The target is the ATP-dependent Clp protease adapter protein ClpS from Clostridium acetobutylicum.

Target sequence: MSLKTSFDENIKQKHKIEKPKMYKVILHNDDYTTMEFVIEILINVFNKVPANAVKITFDVHKNGIGIAGVYPYDIAATKINEVKKLAYKNGYPLKLTMGEV

Starting antibody Fv, numbered sequentially along each chain: VH: EVQLLESGGGLVQPGGSLRLSCAASGFPFSVSTMSWVRQAPGKGLEWVSSILSIGDMTYYADSVKGRFTISRDNSKNTLYLQMNSLRAEDTAVYYCARGPSGILYRGREKGVWGQGTTVTVSS VL: QAVLTQPASLSASPGASASLTCTLRSGISVRRINTYWYQQKPGSPPQYLLRYGPNDEKQQGSGVPSRFSGSKDASANAGILLISGLQSEDEADYYCMIAPKHKLVFGGGTKLTVL

Backbone model:
Amino acid sequence: MSLKTSFDENIKQKHKIEKPKMYKVILHNDDYTTMEFVIEILINVFNKVPANAVKITFDVHKNGIGIAGVYPYDIAATKINEVKKLAYKNGYPLKLTMGEV
Amino acid sequence: EVQLLESGGGLVQPGGSLRLSCAASGFPFSVSTMSWVRQAPGKGLEWVSSILSIGDMTYYADSVKGRFTISRDNSKNTLYLQMNSLRAEDTAVYYCARGPSGILYRGREKGVWGQGTTVTVSS
Amino acid sequence: QAVLTQPASLSASPGASASLTCTLRSGISVRRINTYWYQQKPGSPPQYLLRYGPNDEKQQGSGVPSRFSGSKDASANAGILLISGLQSEDEADYYCMIAPKHKLVFGGGTKLTVL
Repeated sequence: MSLKTSFDENIKQKHKIEKPKMYKVILHNDDYTTMEFVIEILINVFNKVPANAVKITFDVHKNGIGIAGVYPYDIAATKINEVKKLAYKNGYPLKLTMGEV
Repeated sequence: EVQLLESGGGLVQPGGSLRLSCAASGFPFSVSTMSWVRQAPGKGLEWVSSILSIGDMTYYADSVKGRFTISRDNSKNTLYLQMNSLRAEDTAVYYCARGPSGILYRGREKGVWGQGTTVTVSS
Repeated sequence: QAVLTQPASLSASPGASASLTCTLRSGISVRRINTYWYQQKPGSPPQYLLRYGPNDEKQQGSGVPSRFSGSKDASANAGILLISGLQSEDEADYYCMIAPKHKLVFGGGTKLTVL
């Protein structure tokens, strides 16, 4: 067994043992939050490329919801809280929820 | 420095058409909501139309729906207003304005307006 | 019924304060929407002053003096522009604006006279 193979197995073994449940972060449409704000948070908080941020924002507007990303619980909760603070600072009632994948 | 410059105004007969342009510089035009706002002589401000950065999302005042079309060319940093079936009530100074949307770009919001272009609809 | 109502005129003395109101019609709550304020002097385009939000957060326009401030009166369902320490240069028309459902709505404007 090569060192590379052993290292790869240790990474997989550690990753498998610590693999958390995954949660989707859901953006909800409202009549007050601007589309530009939603695009900005998707790029800056959820690390979306601009074209994808625009598409997700359109989905939120058209379908009522959009998926901002999929993360372990603690990461999803942290990102939701970060966006809630930004929305509060800008006077937006933007709602984010999470659901187990 | 942020600049907006409107053009294309003039005198036109009722039922006529005009196309207004707004040249933009000094800000990220392609991700900004852009609006047309008009002011009739001696009157207040009246919103006309807005176009969001995605280009498919346009909004119109009821008084202009079906007659006016807002558009943009992000490659030229230019906003347009196509005005058809003009009426005497459309006589106004037309302002181009960058997003009173409250967009957050890591700093203070700067609501910028152009100098305006005058449209007169008269026989 | 107008969406936004502003008094047509207001007078105040130099050095005093002026409180300009912008009342939202029933069905739109000042507790849920940002209010934007603009100043317009004769022969000039409007200039952005400030935004005041439902959570008492505020954003001042670039170069706007701190004597301009916003607030709200939730019981009257109104946005408020306060101008303290009035100067003769503050004589102008003042417009409020809100953006429900991505559409912009302006008030009728208040002519402020500084006597």

All structures and outcomes here are computed rather than measured, with each verdict on binding drawn from a predicted interface score.

## Mutant 1

VH T33 hydrogen-bonds to target E36, VH I103 rests against that same glutamate, and VL P100 grazes target D31. What follows from VH T33H/I103R with VL P100H?

The mutant is far inferior to the starting design by the score. It has no reliable modelled placement on ClpS, so the loss cannot be traced to any one mutation.

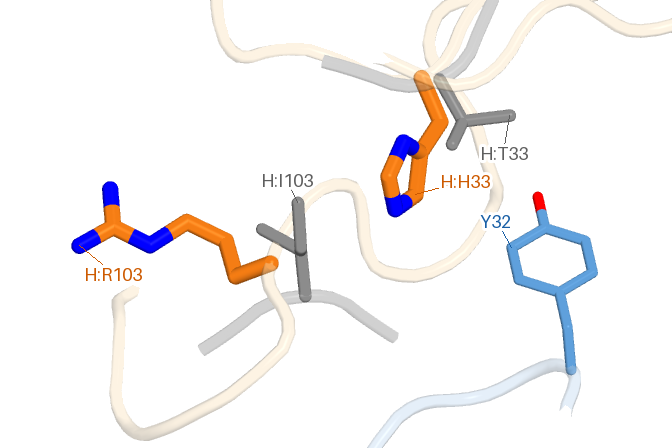
VH T33H/I103R near target Y32, with the old binder overlaid on the new pose, old side chains gray, new ones orange and target residues blue. Dashes in these pictures mark polar contacts in a single prediction; the text goes by what most predictions agree on, which may be fewer bonds.

## Mutant 2

VH S101 touches target T34, while VL N34 and N55 hydrogen-bond to the backbone of target N90 and Y88, respectively. How does VH S101Q with VL N34T/N55M fare?

By the score it is far inferior, and the start remains the incumbent. Removing two hydrogen-bonding amides may be costly, but the pose is too uncertain to tell.

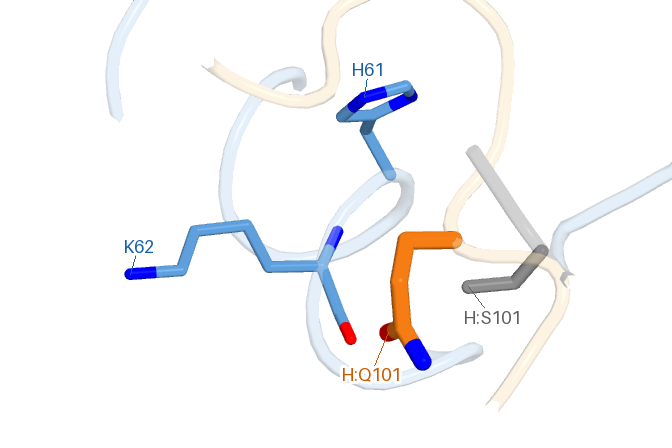
VH S101Q near target H61 and K62, with the old binder overlaid on the new pose.

## Mutant 3

VL R32 and I33 lie against target Y32, and framework residue VL R51 hydrogen-bonds to target N90. What does VL R32L/I33W/R51T do?

This combination also proves far inferior and is dropped. No trustworthy pose emerges, leaving both the added bulk and the lost arginines as possible causes.

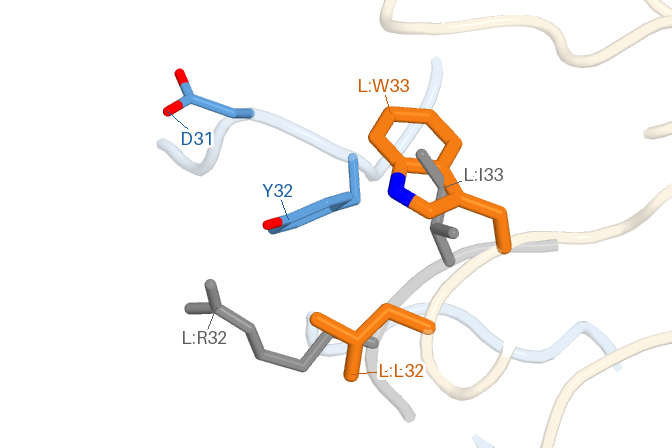
VL R32L/I33W with target D31 and Y32.

## Mutant 4

VL P100 only brushes target D31. What happens with VL P100Y?

The mutant is slightly superior by the score and becomes the incumbent. The tyrosine lies against target D31 and Y32, and VL H102 gains contact with target H61. The larger ring probably fills space that proline leaves open.

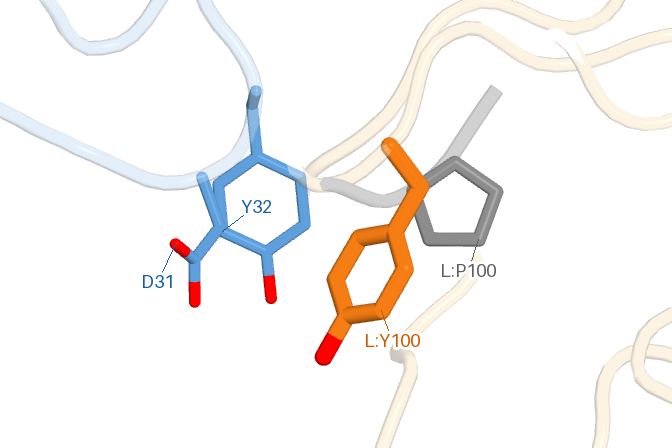
VL P100Y with target D31 and Y32.

## Mutant 5

VL I33 contacts target Y32. How does VL I33A compare?

The two are about level, so the incumbent stays. Alanine still reaches target Y32, suggesting that the extra carbons are dispensable. Elsewhere, a hydrogen bond to target T34 appears and one to target Y88 disappears.

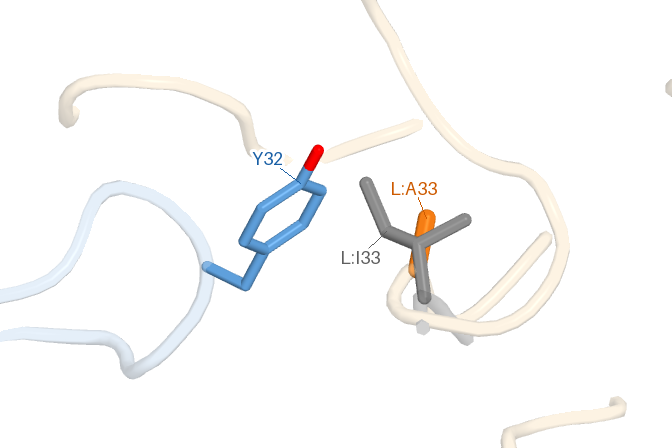
VL I33A with target Y32.

## Mutant 6

VH V31 has no steady partner, VH Y59 touches target M35 and H61, and VL I33 meets target Y32. What comes of VH V31Y/Y59F with VL I33S?

The result is far inferior by the score and is discarded. Without a dependable pose, contacts cannot explain why.

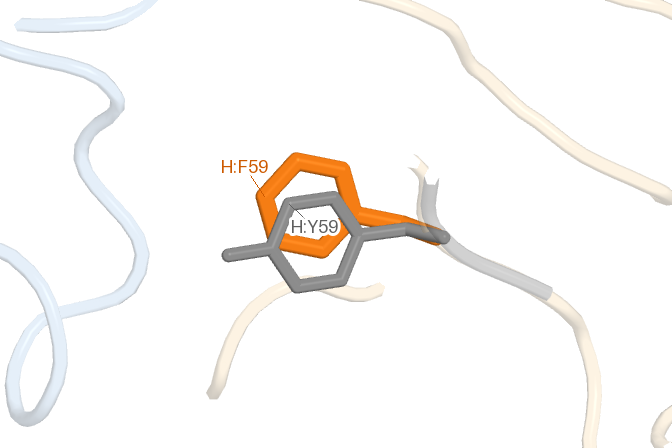
VH Y59F, with the old binder overlaid on the new pose and no target residue near enough to draw.

## Mutant 7

VL Y100 sits against target D31 and Y32. What is the effect of removing its hydroxyl through VL Y100F?

The score is essentially unchanged, and tyrosine is retained. Phenylalanine keeps both contacts, which suggests that the ring does the work.

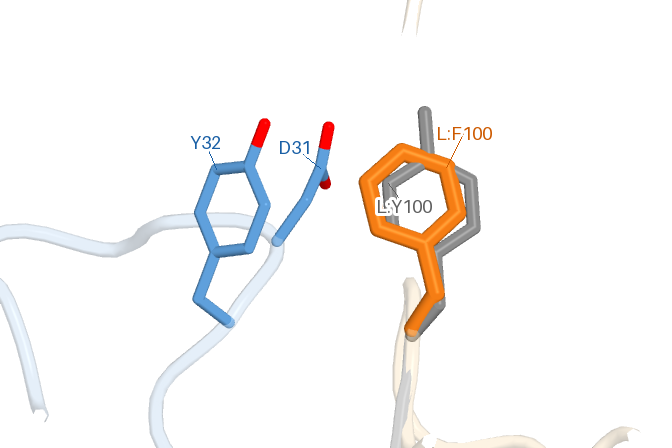
VL Y100F with target D31 and Y32.

## Mutant 8

VL R32 leans on target Y32. Where does VL R32M stand?

It roughly ties with the incumbent and is not adopted. Methionine touches target Y32 and P93, while VL N55 loses its hydrogen bond to target Y88. A long side chain seems sufficient here even without a positive charge.

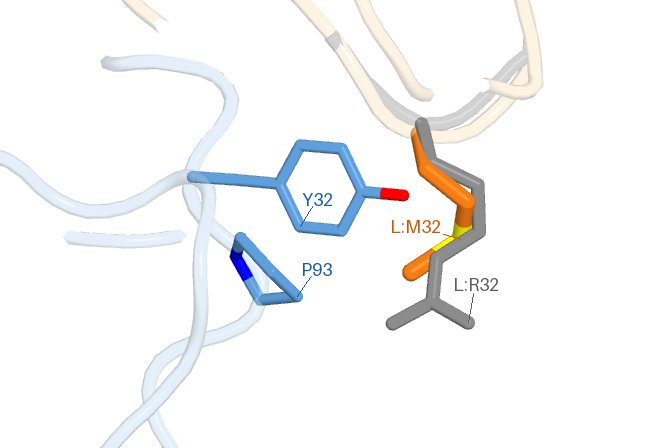
VL R32M with target Y32 and P93.

## Mutant 9

VL E57, in CDR-L2, contacts target K89. How does the design respond to VL E57V?

It is superior by the score, and the valine carries forward. Valine lies along target K89, N90 and G91, and VH D56 picks up target F58. An uncharged residue may settle more easily against this helix end, since a carboxylate is costly to remove from water.

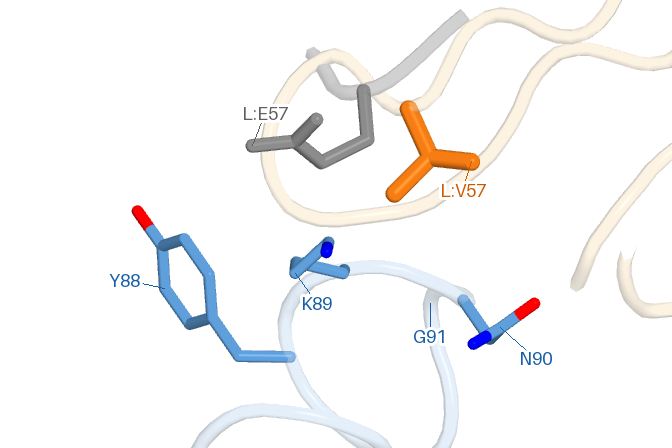
VL E57V with target Y88, K89, N90 and G91.

## Mutant 10

VL N34 hydrogen-bonds to the backbone of target N90. What does VL N34L bring?

The score barely moves, and asparagine stays. Leucine meets target Y92 instead, and VL R51 also loses its bond to target N90. The new packing, along with new VH hydrogen bonds to target E36 and E40, may offset these losses.

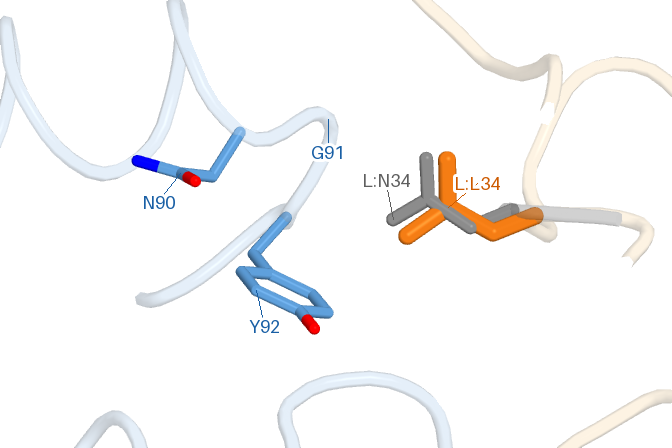
VL N34L with target N90, G91 and Y92.

## Mutant 11

In the incumbent, VH G102 and I103 of CDR-H3 lack steady target contacts, while VL I33 touches target Y32. How does VH G102V/I103R with VL I33A perform?

Superior by the score, it becomes the incumbent. VH V102 contacts target E36, VH R103 forms a salt bridge with target E40, and VL A33 keeps target Y32.

Since VL I33A alone is neutral in mutant 5, the VH pair probably supplies the gain by bringing packing and positive charge to an acidic helix face, though neither is tested alone. VH I103R also occurs in mutant 1, so its companions appear to matter.

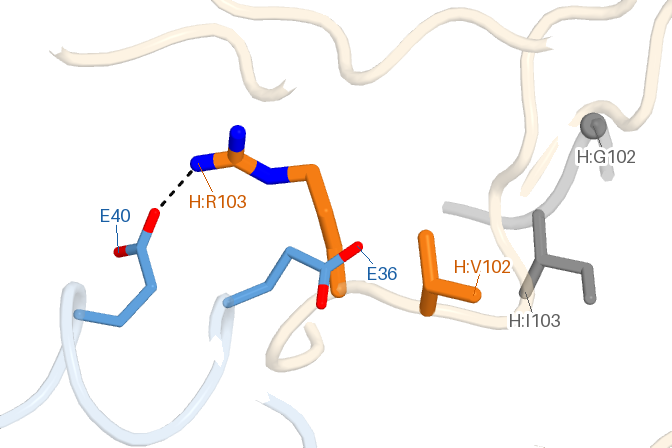
VH G102V/I103R with target E36 and E40, the old binder overlaid on the new pose.

## Mutant 12

VL G53, in CDR-L2, makes no lasting target contact. What results from VL G53Y?

The mutant is far inferior by the score and is set aside. Tyrosine reaches target G91, but VL P54 and V57 lose that residue, and the VH R103 salt bridge moves from target E40 to E36. The bulky ring likely displaces its neighbours and shifts the interface.

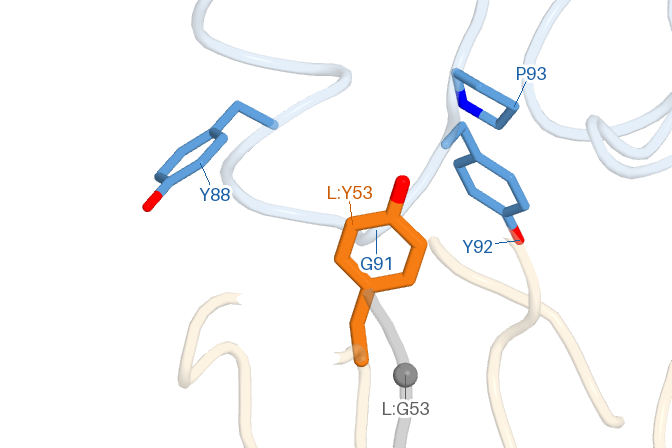
VL G53Y with target Y88, G91, Y92 and P93.

## Mutant 13

VH T33 now only grazes target E36, and VL N55 hydrogen-bonds to the backbone of target Y88. VL H102 bonds to target N29 and H61 and touches target M35. What about VH T33S with VL N55D/H102N?

By the score this is inferior, so the incumbent holds. VH S33 hydrogen-bonds to target E36 and VL N102 to the backbone of target M35, while VL D55 merely touches target Y88. The old VL hydrogen bonds are gone, as is the salt bridge to target E40. Those losses plausibly outweigh the gains, but no single mutation can be blamed.

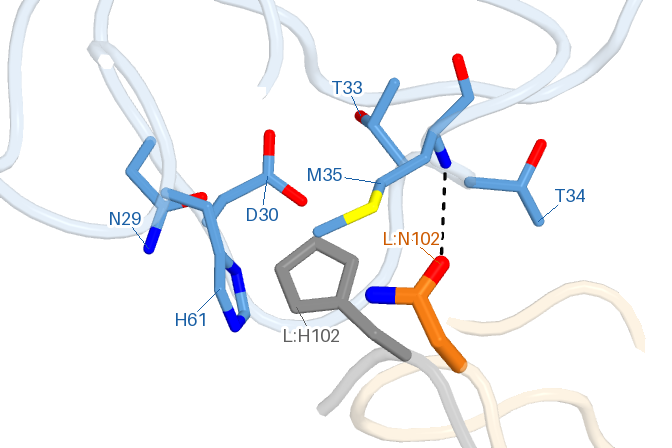
VL H102N with target N29, D30, T33, T34, M35 and H61.

## Mutant 14

VH T33 skims target E36, VH V102 presses against it, and VL R32 contacts target Y32 and P93. How does VH T33Y/V102H with VL R32D turn out?

It is far inferior and is not kept. VH Y33 touches target E36, and VH H102 hydrogen-bonds to target T34 and Y92 while contacting target E36 and F37. However, VL D32 reaches only target Y32, and the salt bridge to target E40 breaks. Crowding near target E36 or the added negative charge could be responsible.

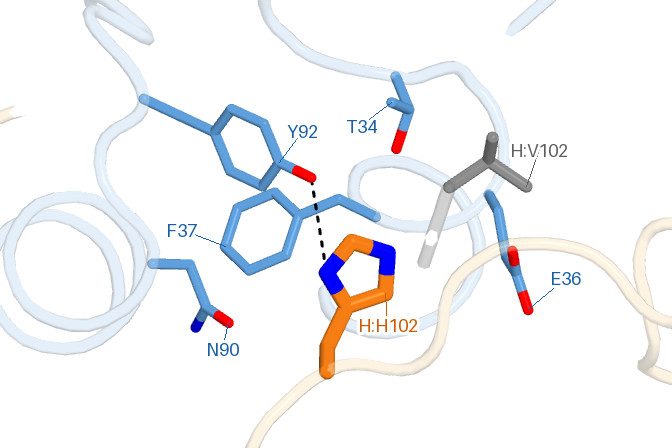
VH V102H with target T34, E36, F37, N90 and Y92, the old binder overlaid on the new pose.

## Mutant 15

VH L104, in CDR-H3, rests on target E40. Does VH L104I make a difference?

By the score it is about equal, and leucine remains. Isoleucine reaches target F37, I41 and L86 as well as E40, while VH I54 loses target P50. The contacts do not clearly explain why this wider hydrophobic reach brings no gain.

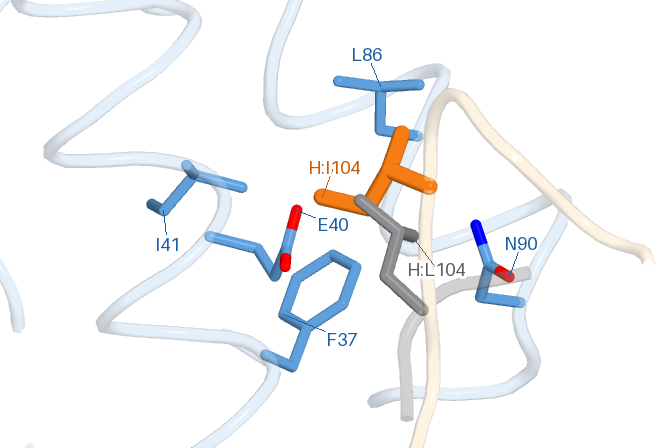
VH L104I with target F37, E40, I41, L86 and N90.

## Mutant 16

VL V57 lies against target N90 and G91. What does VL V57Q yield?

The outcome is a near tie, leaving valine in place. Glutamine touches only target K89, as glutamate does before mutant 9. That earlier gain may therefore owe more to removing the charge than to valine's packing.

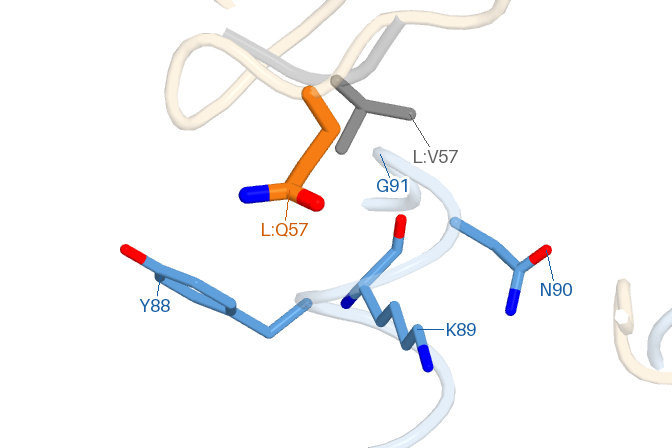
VL V57Q with target Y88, K89, N90 and G91.

## Mutant 17

VL P54 sits on target G91. How does VL P54N compare?

It is inferior by the score, and proline stays. Asparagine touches target Y88 and hydrogen-bonds to its backbone, but leaves target G91, to which VL N34 also loses a hydrogen bond. Proline's rigidity may help hold CDR-L2 against this target loop.

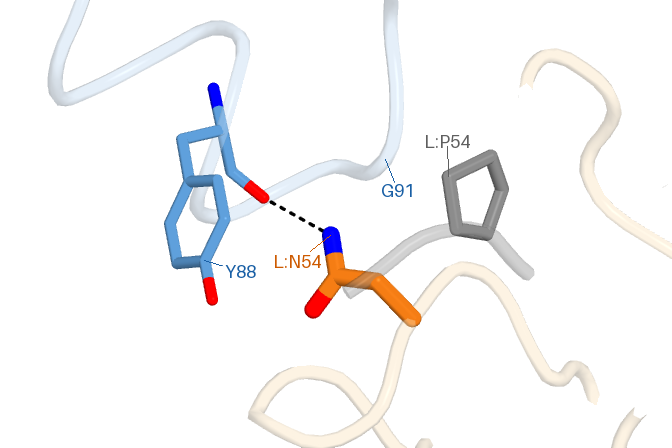
VL P54N with target Y88 and G91.

## Mutant 18

VH S53 has no stable partner, VH L104 touches target E40, and VL R32 contacts target Y32 and P93. What happens with VH S53Y/L104I and VL R32K?

The mutant is superior by the score, and all three mutations are kept. VH Y53 meets target E36, and VH I104 contacts target F37, E40 and L86 while hydrogen-bonding through its backbone to that glutamate. VL K32 preserves both earlier contacts, and VH Y105 gains target N44. Broader coverage of the target helix is a plausible reason. VH L104I alone is neutral, so the gain seems to need at least one of the other mutations.

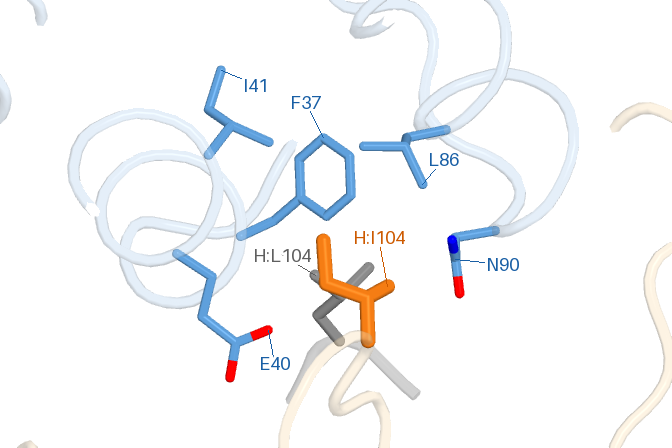
VH L104I with target F37, E40, I41, L86 and N90.

## What the predictions favor

The best design is mutant 18, far superior to the start by the score and with a confidently predicted interface. It carries VH S53Y/G102V/I103R/L104I and VL R32K/I33A/E57V/P100Y.

Final sequence: VH: EVQLLESGGGLVQPGGSLRLSCAASGFPFSVSTMSWVRQAPGKGLEWVSSILYIGDMTYYADSVKGRFTISRDNSKNTLYLQMNSLRAEDTAVYYCARGPSVRIYRGREKGVWGQGTTVTVSS VL: QAVLTQPASLSASPGASASLTCTLRSGISVRKANTYWYQQKPGSPPQYLLRYGPNDVKQQGSGVPSRFSGSKDASANAGILLISGLQSEDEADYYCMIAYKHKLVFGGGTKLTVL

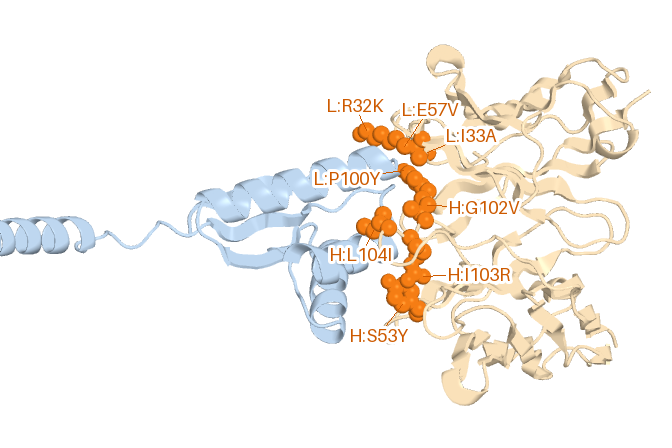
The whole final complex, with the target pale blue, the binder pale orange and side chains that differ from the start as orange spheres.

Along the helix bearing target E36 and E40, the predictions favor positive charge surrounded by packing. VH R103 supplies the salt bridge and VH T33 a hydrogen bond, while aromatic VH Y53 and aliphatic VH I104 cover the helix. VH I54 and M57 meet the hydrophobic surface around target I39 and V54. The VH gains come from combinations, so individual credit remains uncertain.

At target D31 and Y32, an aromatic ring at VL 100 is slightly favored. A long side chain suits VL 32, alanine suffices at VL 33, and nearby VL H102 engages target M35 and H61. Along target Y88 to G91, the preference is for an uncharged VL 57, glycine at VL 53 and proline at VL 54, with VL N34, R51 and N55 bonding to the target backbone.

The predictions argue against bulk at VL 53, glutamate at VL 57, and changes that pull VH R103 away from target E40, a loss shared by three inferior mutants. New contacts alone are a poor guide to predicted binding, especially when they displace existing ones.